The target is the phosphonate C-P lyase system protein PhnG from a Chloroflexota bacterium.

Target sequence: MRDSVTGILSRSPSTTVCALAAQALSMVSDPSVVVLSGPKVAMVQLRIQESVADTVFNGGEVLVTETRLELNGVFGFGMVIGDQPEYATALAVLDALGRIDGPHRAYMTDAVADLARALTTKHQREFAASNSTKVAFDTF

Starting minibinder sequence: MEERAVVFKFNGITYLLFYYYDEEEDKLRFFMLFGSKDGKPVKARSYDDIDDPEFLEAAEKAIKEN

Folding the sequences together gives this model.
Amino acid sequence: MRDSVTGILSRSPSTTVCALAAQALSMVSDPSVVVLSGPKVAMVQLRIQESVADTVFNGGEVLVTETRLELNGVFGFGMVIGDQPEYATALAVLDALGRIDGPHRAYMTDAVADLARALTTKHQREFAASNSTKVAFDTF
Amino acid sequence: MEERAVVFKFNGITYLLFYYYDEEEDKLRFFMLFGSKDGKPVKARSYDDIDDPEFLEAAEKAIKEN
């Protein structure tokens, strides 16, 4: 199964994703950003449903940062774990840019492919070094 | 508080800047800025993080024109 663009970006280094967003944005003619909400930090409650008794437990709280914006009238949403306003905003910008035609699309396609390869190489190296248990994470 | 954003260029680099109106001081203030220089992010969260007066003038002009 191929990773989604959002999945690749949200698992890549935040500094790389912020630089990618800024560079892609530089390729847009007359960019106009309207803030719908954020960046804002929120607490998200993890709910764990007990399989035997249909009981819900509070599995803890996680800080997330969310940004909602419109870029040239196109909606973008970004969310990351932690207090990371630039990262959430970079994801929102890239989300909107994925629905806007222009020269940034070829740049983004190539950059995301590079990030996907970097994630695959890192995972293979960590697996070989640790002989570790596979860990799966859901994206918020 | 109503957050706003503007995109501007300074010395060939594109920046995204978020700002709001500070009613107590009757002025506009930015609270988040990022861009990309030489493939690395450039980030700041207030004017105090920036010591380039020409940059600050460009940012304030962009806010006024937005």

Every structure and binding outcome described here is a computational prediction, not a measurement.

## Mutant 1

How do F31W and R45M affect the starting binder?

Result: The mutant ranks lower. W31, on the binder's third strand, lies against target P39 as F31 did. In a binder loop, R45 touched target P85 and formed a salt bridge with E86, whereas neutral M45 makes no lasting contact. Losing the charge pair is a plausible cause, though the mutations are not separated.

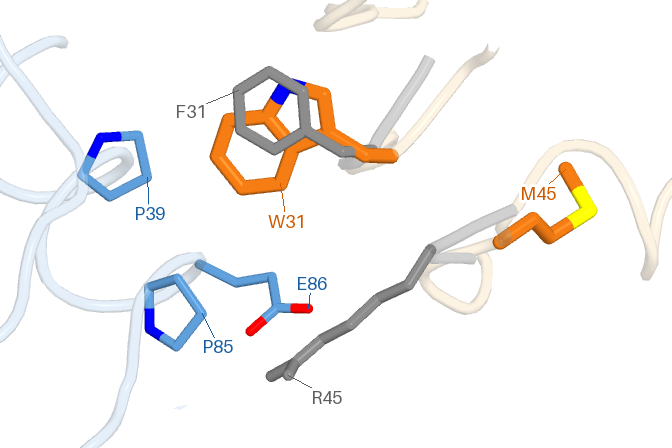
R45M and F31W near target P39, P85 and E86, with old side chains gray, new ones orange and target residues blue. These views use one predicted model apiece and draw its polar contacts as dashes; the text goes by what most predictions agree on, which may be fewer bonds.

## Mutant 2

What happens with V7Y and M32S?

Result: Predicted binding is greatly reduced, and no reliable pose emerges. V7, on the binder's first strand, met target L25 and P31, while M32, on the third, reached P39, P85, E86 and T89. Tyrosine may crowd the first site, and small, polar serine may leave the second unfilled.

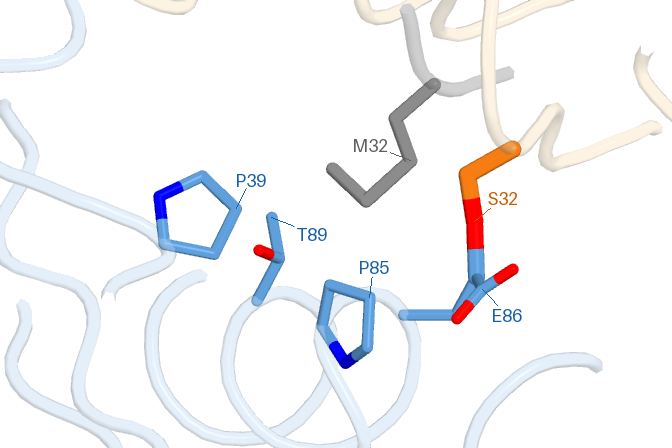
M32S beside target P39, P85, E86 and T89.

## Mutant 3

How does the binder fare with A5M and V7I?

Result: It ranks far lower, with no dependable pose. Binder A5 rested on target V33, near V7's contacts with L25 and P31. Both replacements are hydrophobic but larger, suggesting limited room along this strand.

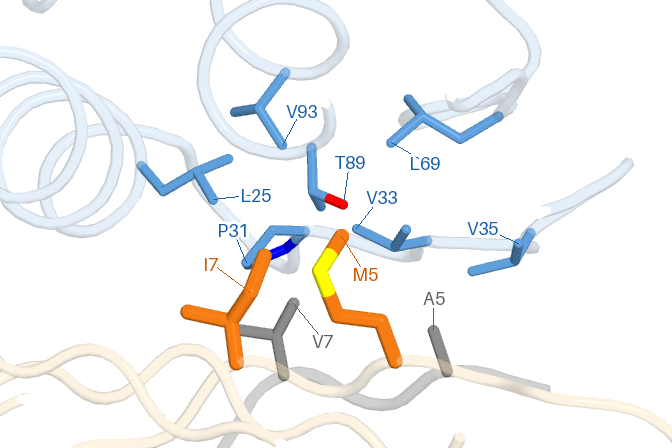
V7I and A5M near target L25, P31, V33 and V35.

## Mutant 4

What is the effect of V7P with M32A?

Result: The pair is predicted to be very harmful, leaving the binder's placement uncertain. Proline lacks the backbone NH used in strand pairing, and alanine is probably too short to replace methionine's packing around target P85 and T89.

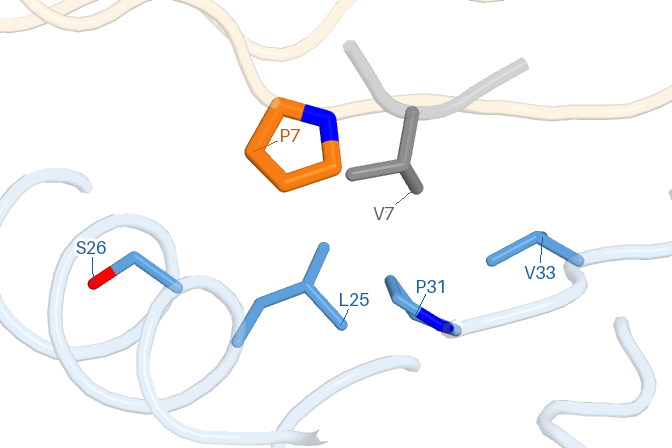
V7P beside target L25, S26, P31 and V33.

## Mutant 5

Where do the loop mutations E3Y and P41G leave the design?

Result: Predicted binding is improved, and this mutant becomes the parent sequence. Binder E3 only grazed target V35 and G38; Y3 packs against V35 and forms a backbone-to-backbone hydrogen bond with it. G41 largely gives up proline's contact with target T15. The pose shifts, bringing binder E2 onto target V34 and V7 onto S26. An aromatic ring plausibly suits this nonpolar surface better than glutamate, but glycine's flexibility may also contribute.

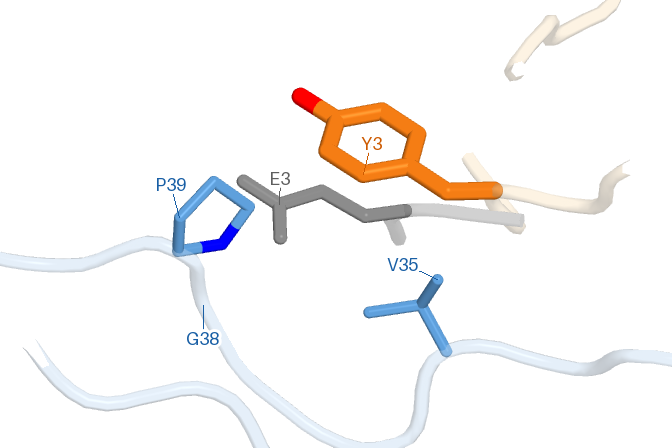
E3Y beside target V35, G38 and P39.

## Mutant 6

How do F31Y and S36F compare with the new parent sequence?

Result: They rank far lower. Y31 packs against target P39, which F31 only brushed in the parent's pose. Binder loop residue S36 touched target A19 and hydrogen-bonded to Q23; F36 meets A19 and A22 but cannot make that bond. The binder moves and Y3 leaves target V35, perhaps because the ring at 36 needs more room.

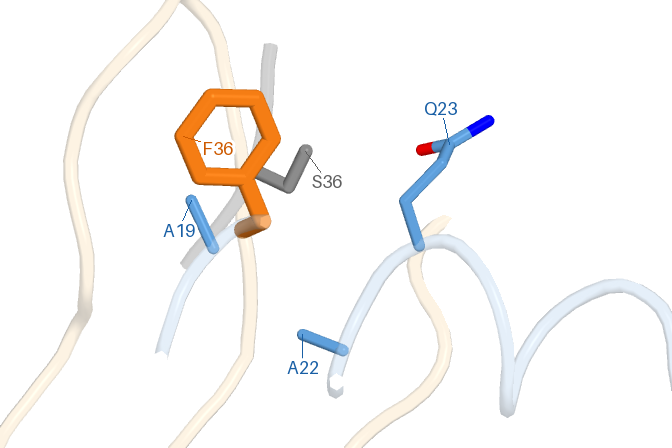
S36F beside target A19, A22 and Q23.

## Mutant 7

What if S36F is paired with K43A?

Result: Predicted binding is sharply reduced, and the pose cannot be trusted. K43, in a binder loop, had no stable target contact to lose. Suspicion therefore falls on S36F, which again puts a bulky ring beside target A19.

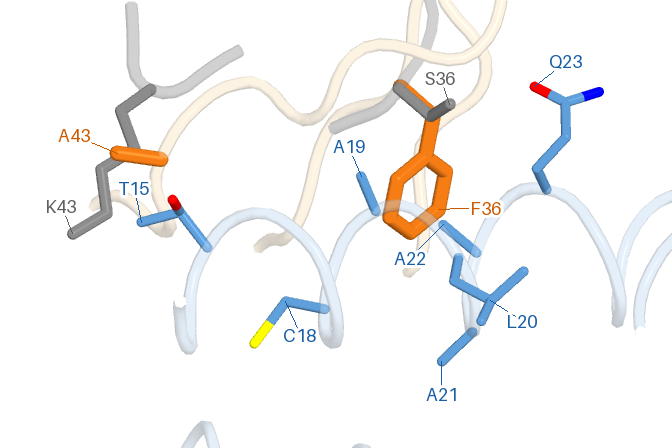
S36F and K43A, overlaid on the parent's pose, near target C18, A19, A22 and Q23.

## Mutant 8

What does M32L with S36F do?

Result: This combination is predicted to be strongly harmful. Binder M32 spanned target P85, E86 and T89, but shorter, branched leucine reaches only E86. F36 again exchanges the hydrogen bond to target Q23 for contact with A22, and Y3 loses V35 as the pose shifts. Either mutation could be costly.

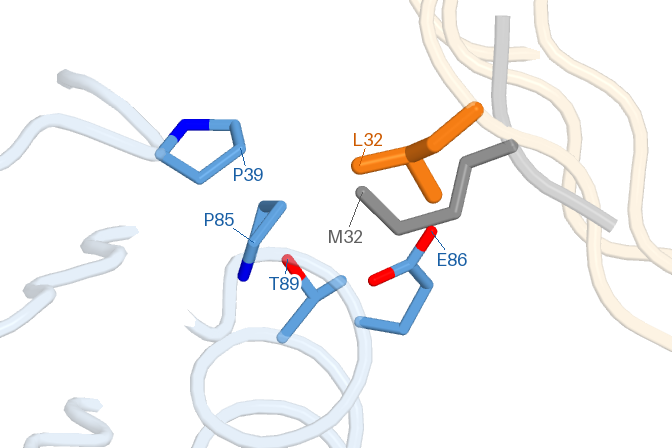
M32L beside target P39, P85, E86 and T89.

## Mutant 9

How does predicted binding respond to V7N and F31Y?

Result: It is much reduced, with no credible pose. Binder V7 lay against target L25 and S26, whereas F31 scarcely reached P39. Placing a polar amide against leucine seems the likelier problem.

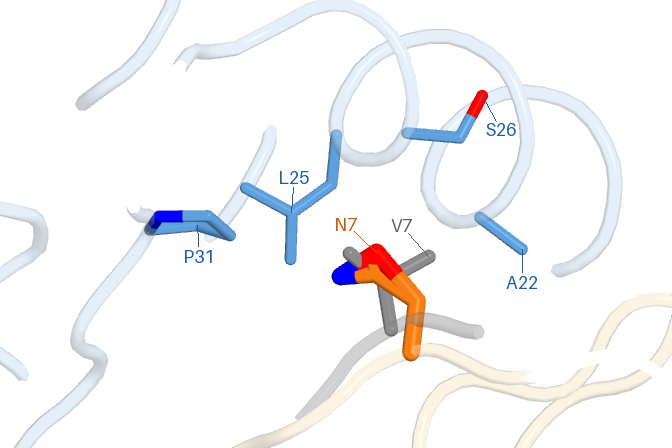
V7N beside target A22, L25, S26 and P31.

## Mutant 10

What follows from Y3F and G39V?

Result: The mutant ranks far lower and has no well-defined pose. Y3F removes only a hydroxyl from the binder residue on target V35. Binder G39 lightly touched target A19, Q23 and Y107, and valine could crowd them or strain the loop. Neither effect is isolated.

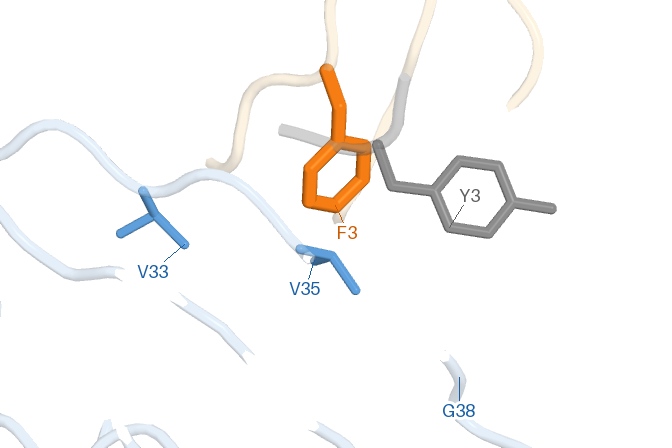
Y3F, overlaid on the parent's pose, near target V33, V35 and G38.

## Mutant 11

What about the conservative pair Y3F and V7I?

Result: Predicted binding is greatly reduced. The pose shifts, and F3 moves from target V35 to G38 and P39, losing the backbone hydrogen bond. I7 touches target L25, P31, S32 and V33, more than valine did, while binder L16 loses A22 and F34 loses C18. Extra local contact may come at the expense of the overall fit.

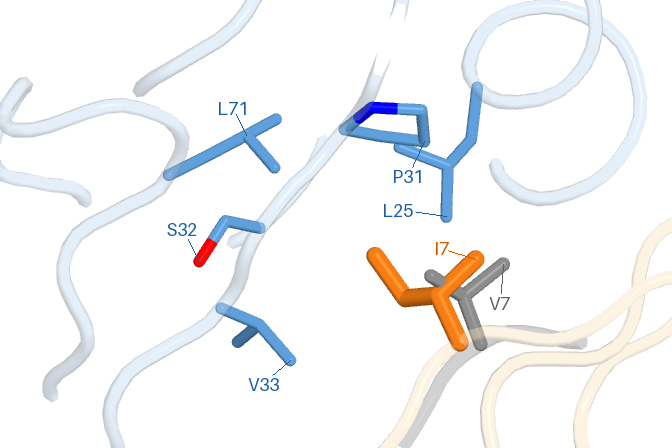
V7I near target L25, P31, S32 and V33, with the parent binder overlaid on the mutant's pose.

## Mutant 12

How do E2L and R4K affect the ranking?

Result: Predicted binding is essentially unchanged, and the parent sequence stays. L2 gives up glutamate's contact with target V34, while K4, like R4, only skims the target around V33. These binder positions appear peripheral.

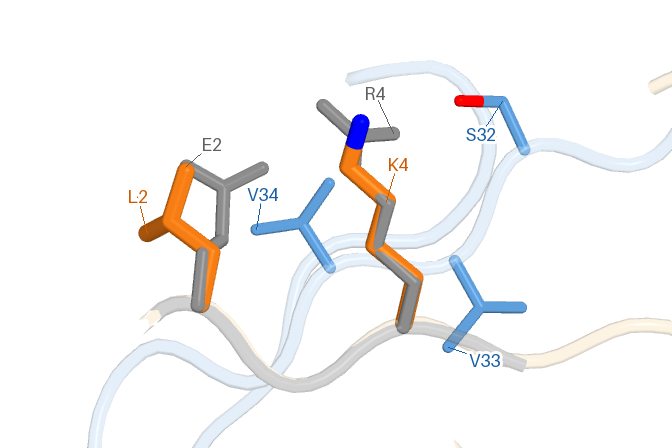
R4K and E2L near target S32, V33 and V34.

## Mutant 13

What is the outcome of Y3K with S36L?

Result: The mutant ranks lower. In a shifted pose, K3 hydrogen-bonds to the backbone of target P39, replacing tyrosine's contacts with V35. L36 packs against target A19 and Q23 without serine's hydrogen bond. The new contacts apparently do not make up for those lost.

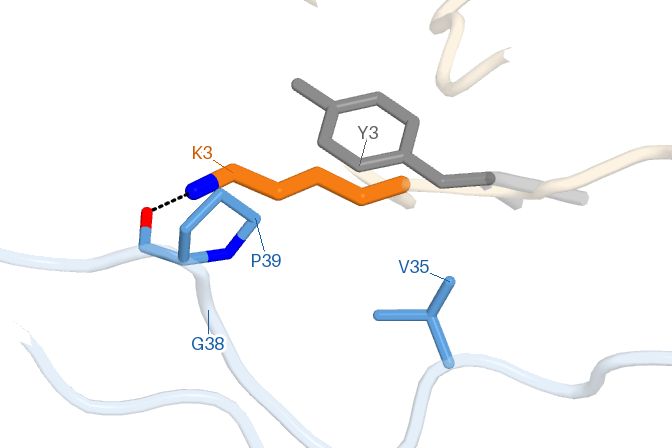
Y3K beside target V35, G38 and P39.

## Mutant 14

What happens when F31Y is combined with K43A?

Result: The pair is predicted to be helpful, and the mutant becomes the parent sequence. Y31 packs against target P39 and P85, where phenylalanine only grazed P39; aromatic rings often sit well on prolines. A43 nestles against target C18 and E86, whereas lysine had no lasting contact.

The pose shifts, and binder Y3 trades target V35 for G38 and P39, so its backbone hydrogen bond appears dispensable. Neither mutation can take sole credit, but their earlier poor rankings now point toward their partners, S36F and V7N.

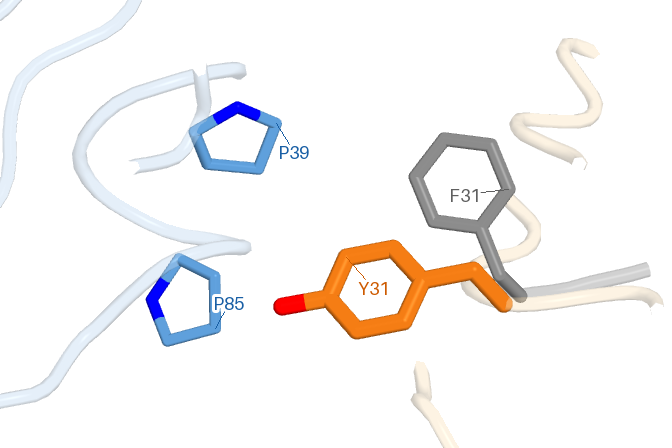
F31Y beside target P39 and P85.

## Mutant 15

How does this parent sequence respond to V7N and S36F?

Result: The mutant ranks far lower, without a trustworthy pose. Binder V7 now sat on target P31 and V33, a nonpolar patch that probably suits asparagine poorly. S36 had no persistent contact here, so any harm from F36 more likely reflects bulk than a lost hydrogen bond.

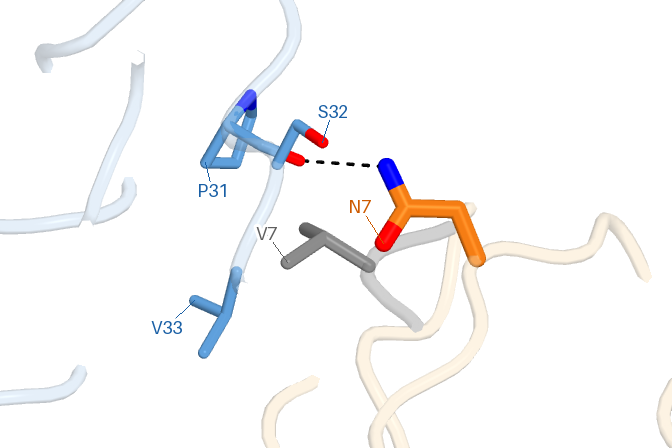
V7N beside target P31, S32 and V33.

## Mutant 16

What do F34Y and V42A do?

Result: Predicted binding is greatly reduced. F34, on the binder's third strand, packed against target C18, A22, E86, T89 and A90; Y34 only brushes A19 and A22. A42 loses valine's faint contacts with the same two target alanines. The pose shifts, and binder M32 loses target P39, P85 and E86. The added hydroxyl may not fit between the target's helices, although V42A could contribute.

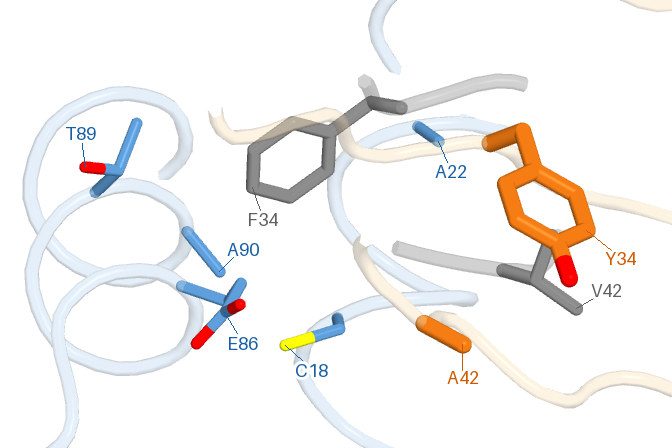
F34Y and V42A near target C18, A22, E86, T89 and A90.

## What the predictions favor

Mutant 14 is the best design overall. It carries E3Y, P41G, F31Y and K43A, ranks far higher than the start, and has a confidently predicted interface.

Final sequence: MEYRAVVFKFNGITYLLFYYYDEEEDKLRFYMLFGSKDGKGVAARSYDDIDDPEFLEAAEKAIKEN

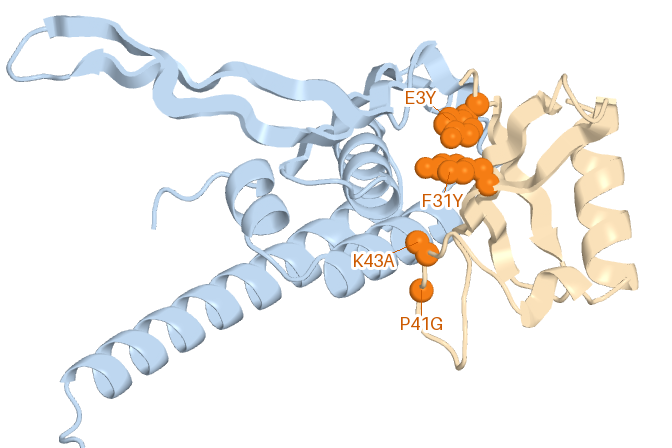
The final complex, with the target pale blue, the binder pale orange and side chains that differ from the start as orange spheres.

The predictions favor a largely hydrophobic binder sheet laid across the target's helices and neighboring strands. At its center, binder F34 fits among target C18, A22, T89 and A90, and long, flexible M32 spans P39, P85, E86 and T89. Binder F18 covers target V35, P39 and T89, L16 meets L25 and V33, and T14 meets S26, though these three binder positions were never varied. Small, nonpolar A5 and V7 suit the patch at target P31 and V33.

Around the edge, the predictions favor tyrosines at binder positions 3 and 31 flanking target P39, alanine at 43 against C18 and E86, and positively charged R45 paired with E86. Glycine at 41 is carried along without a clear role, and binder positions 2 and 4 seem tolerant.

They argue against replacing binder V7, shortening M32, putting bulk at 36, adding a hydroxyl at 34 or removing the charge at 45. Because all mutations came in pairs, each preference is an inference, best supported at positions 7, 32 and 36, where several mutants agree.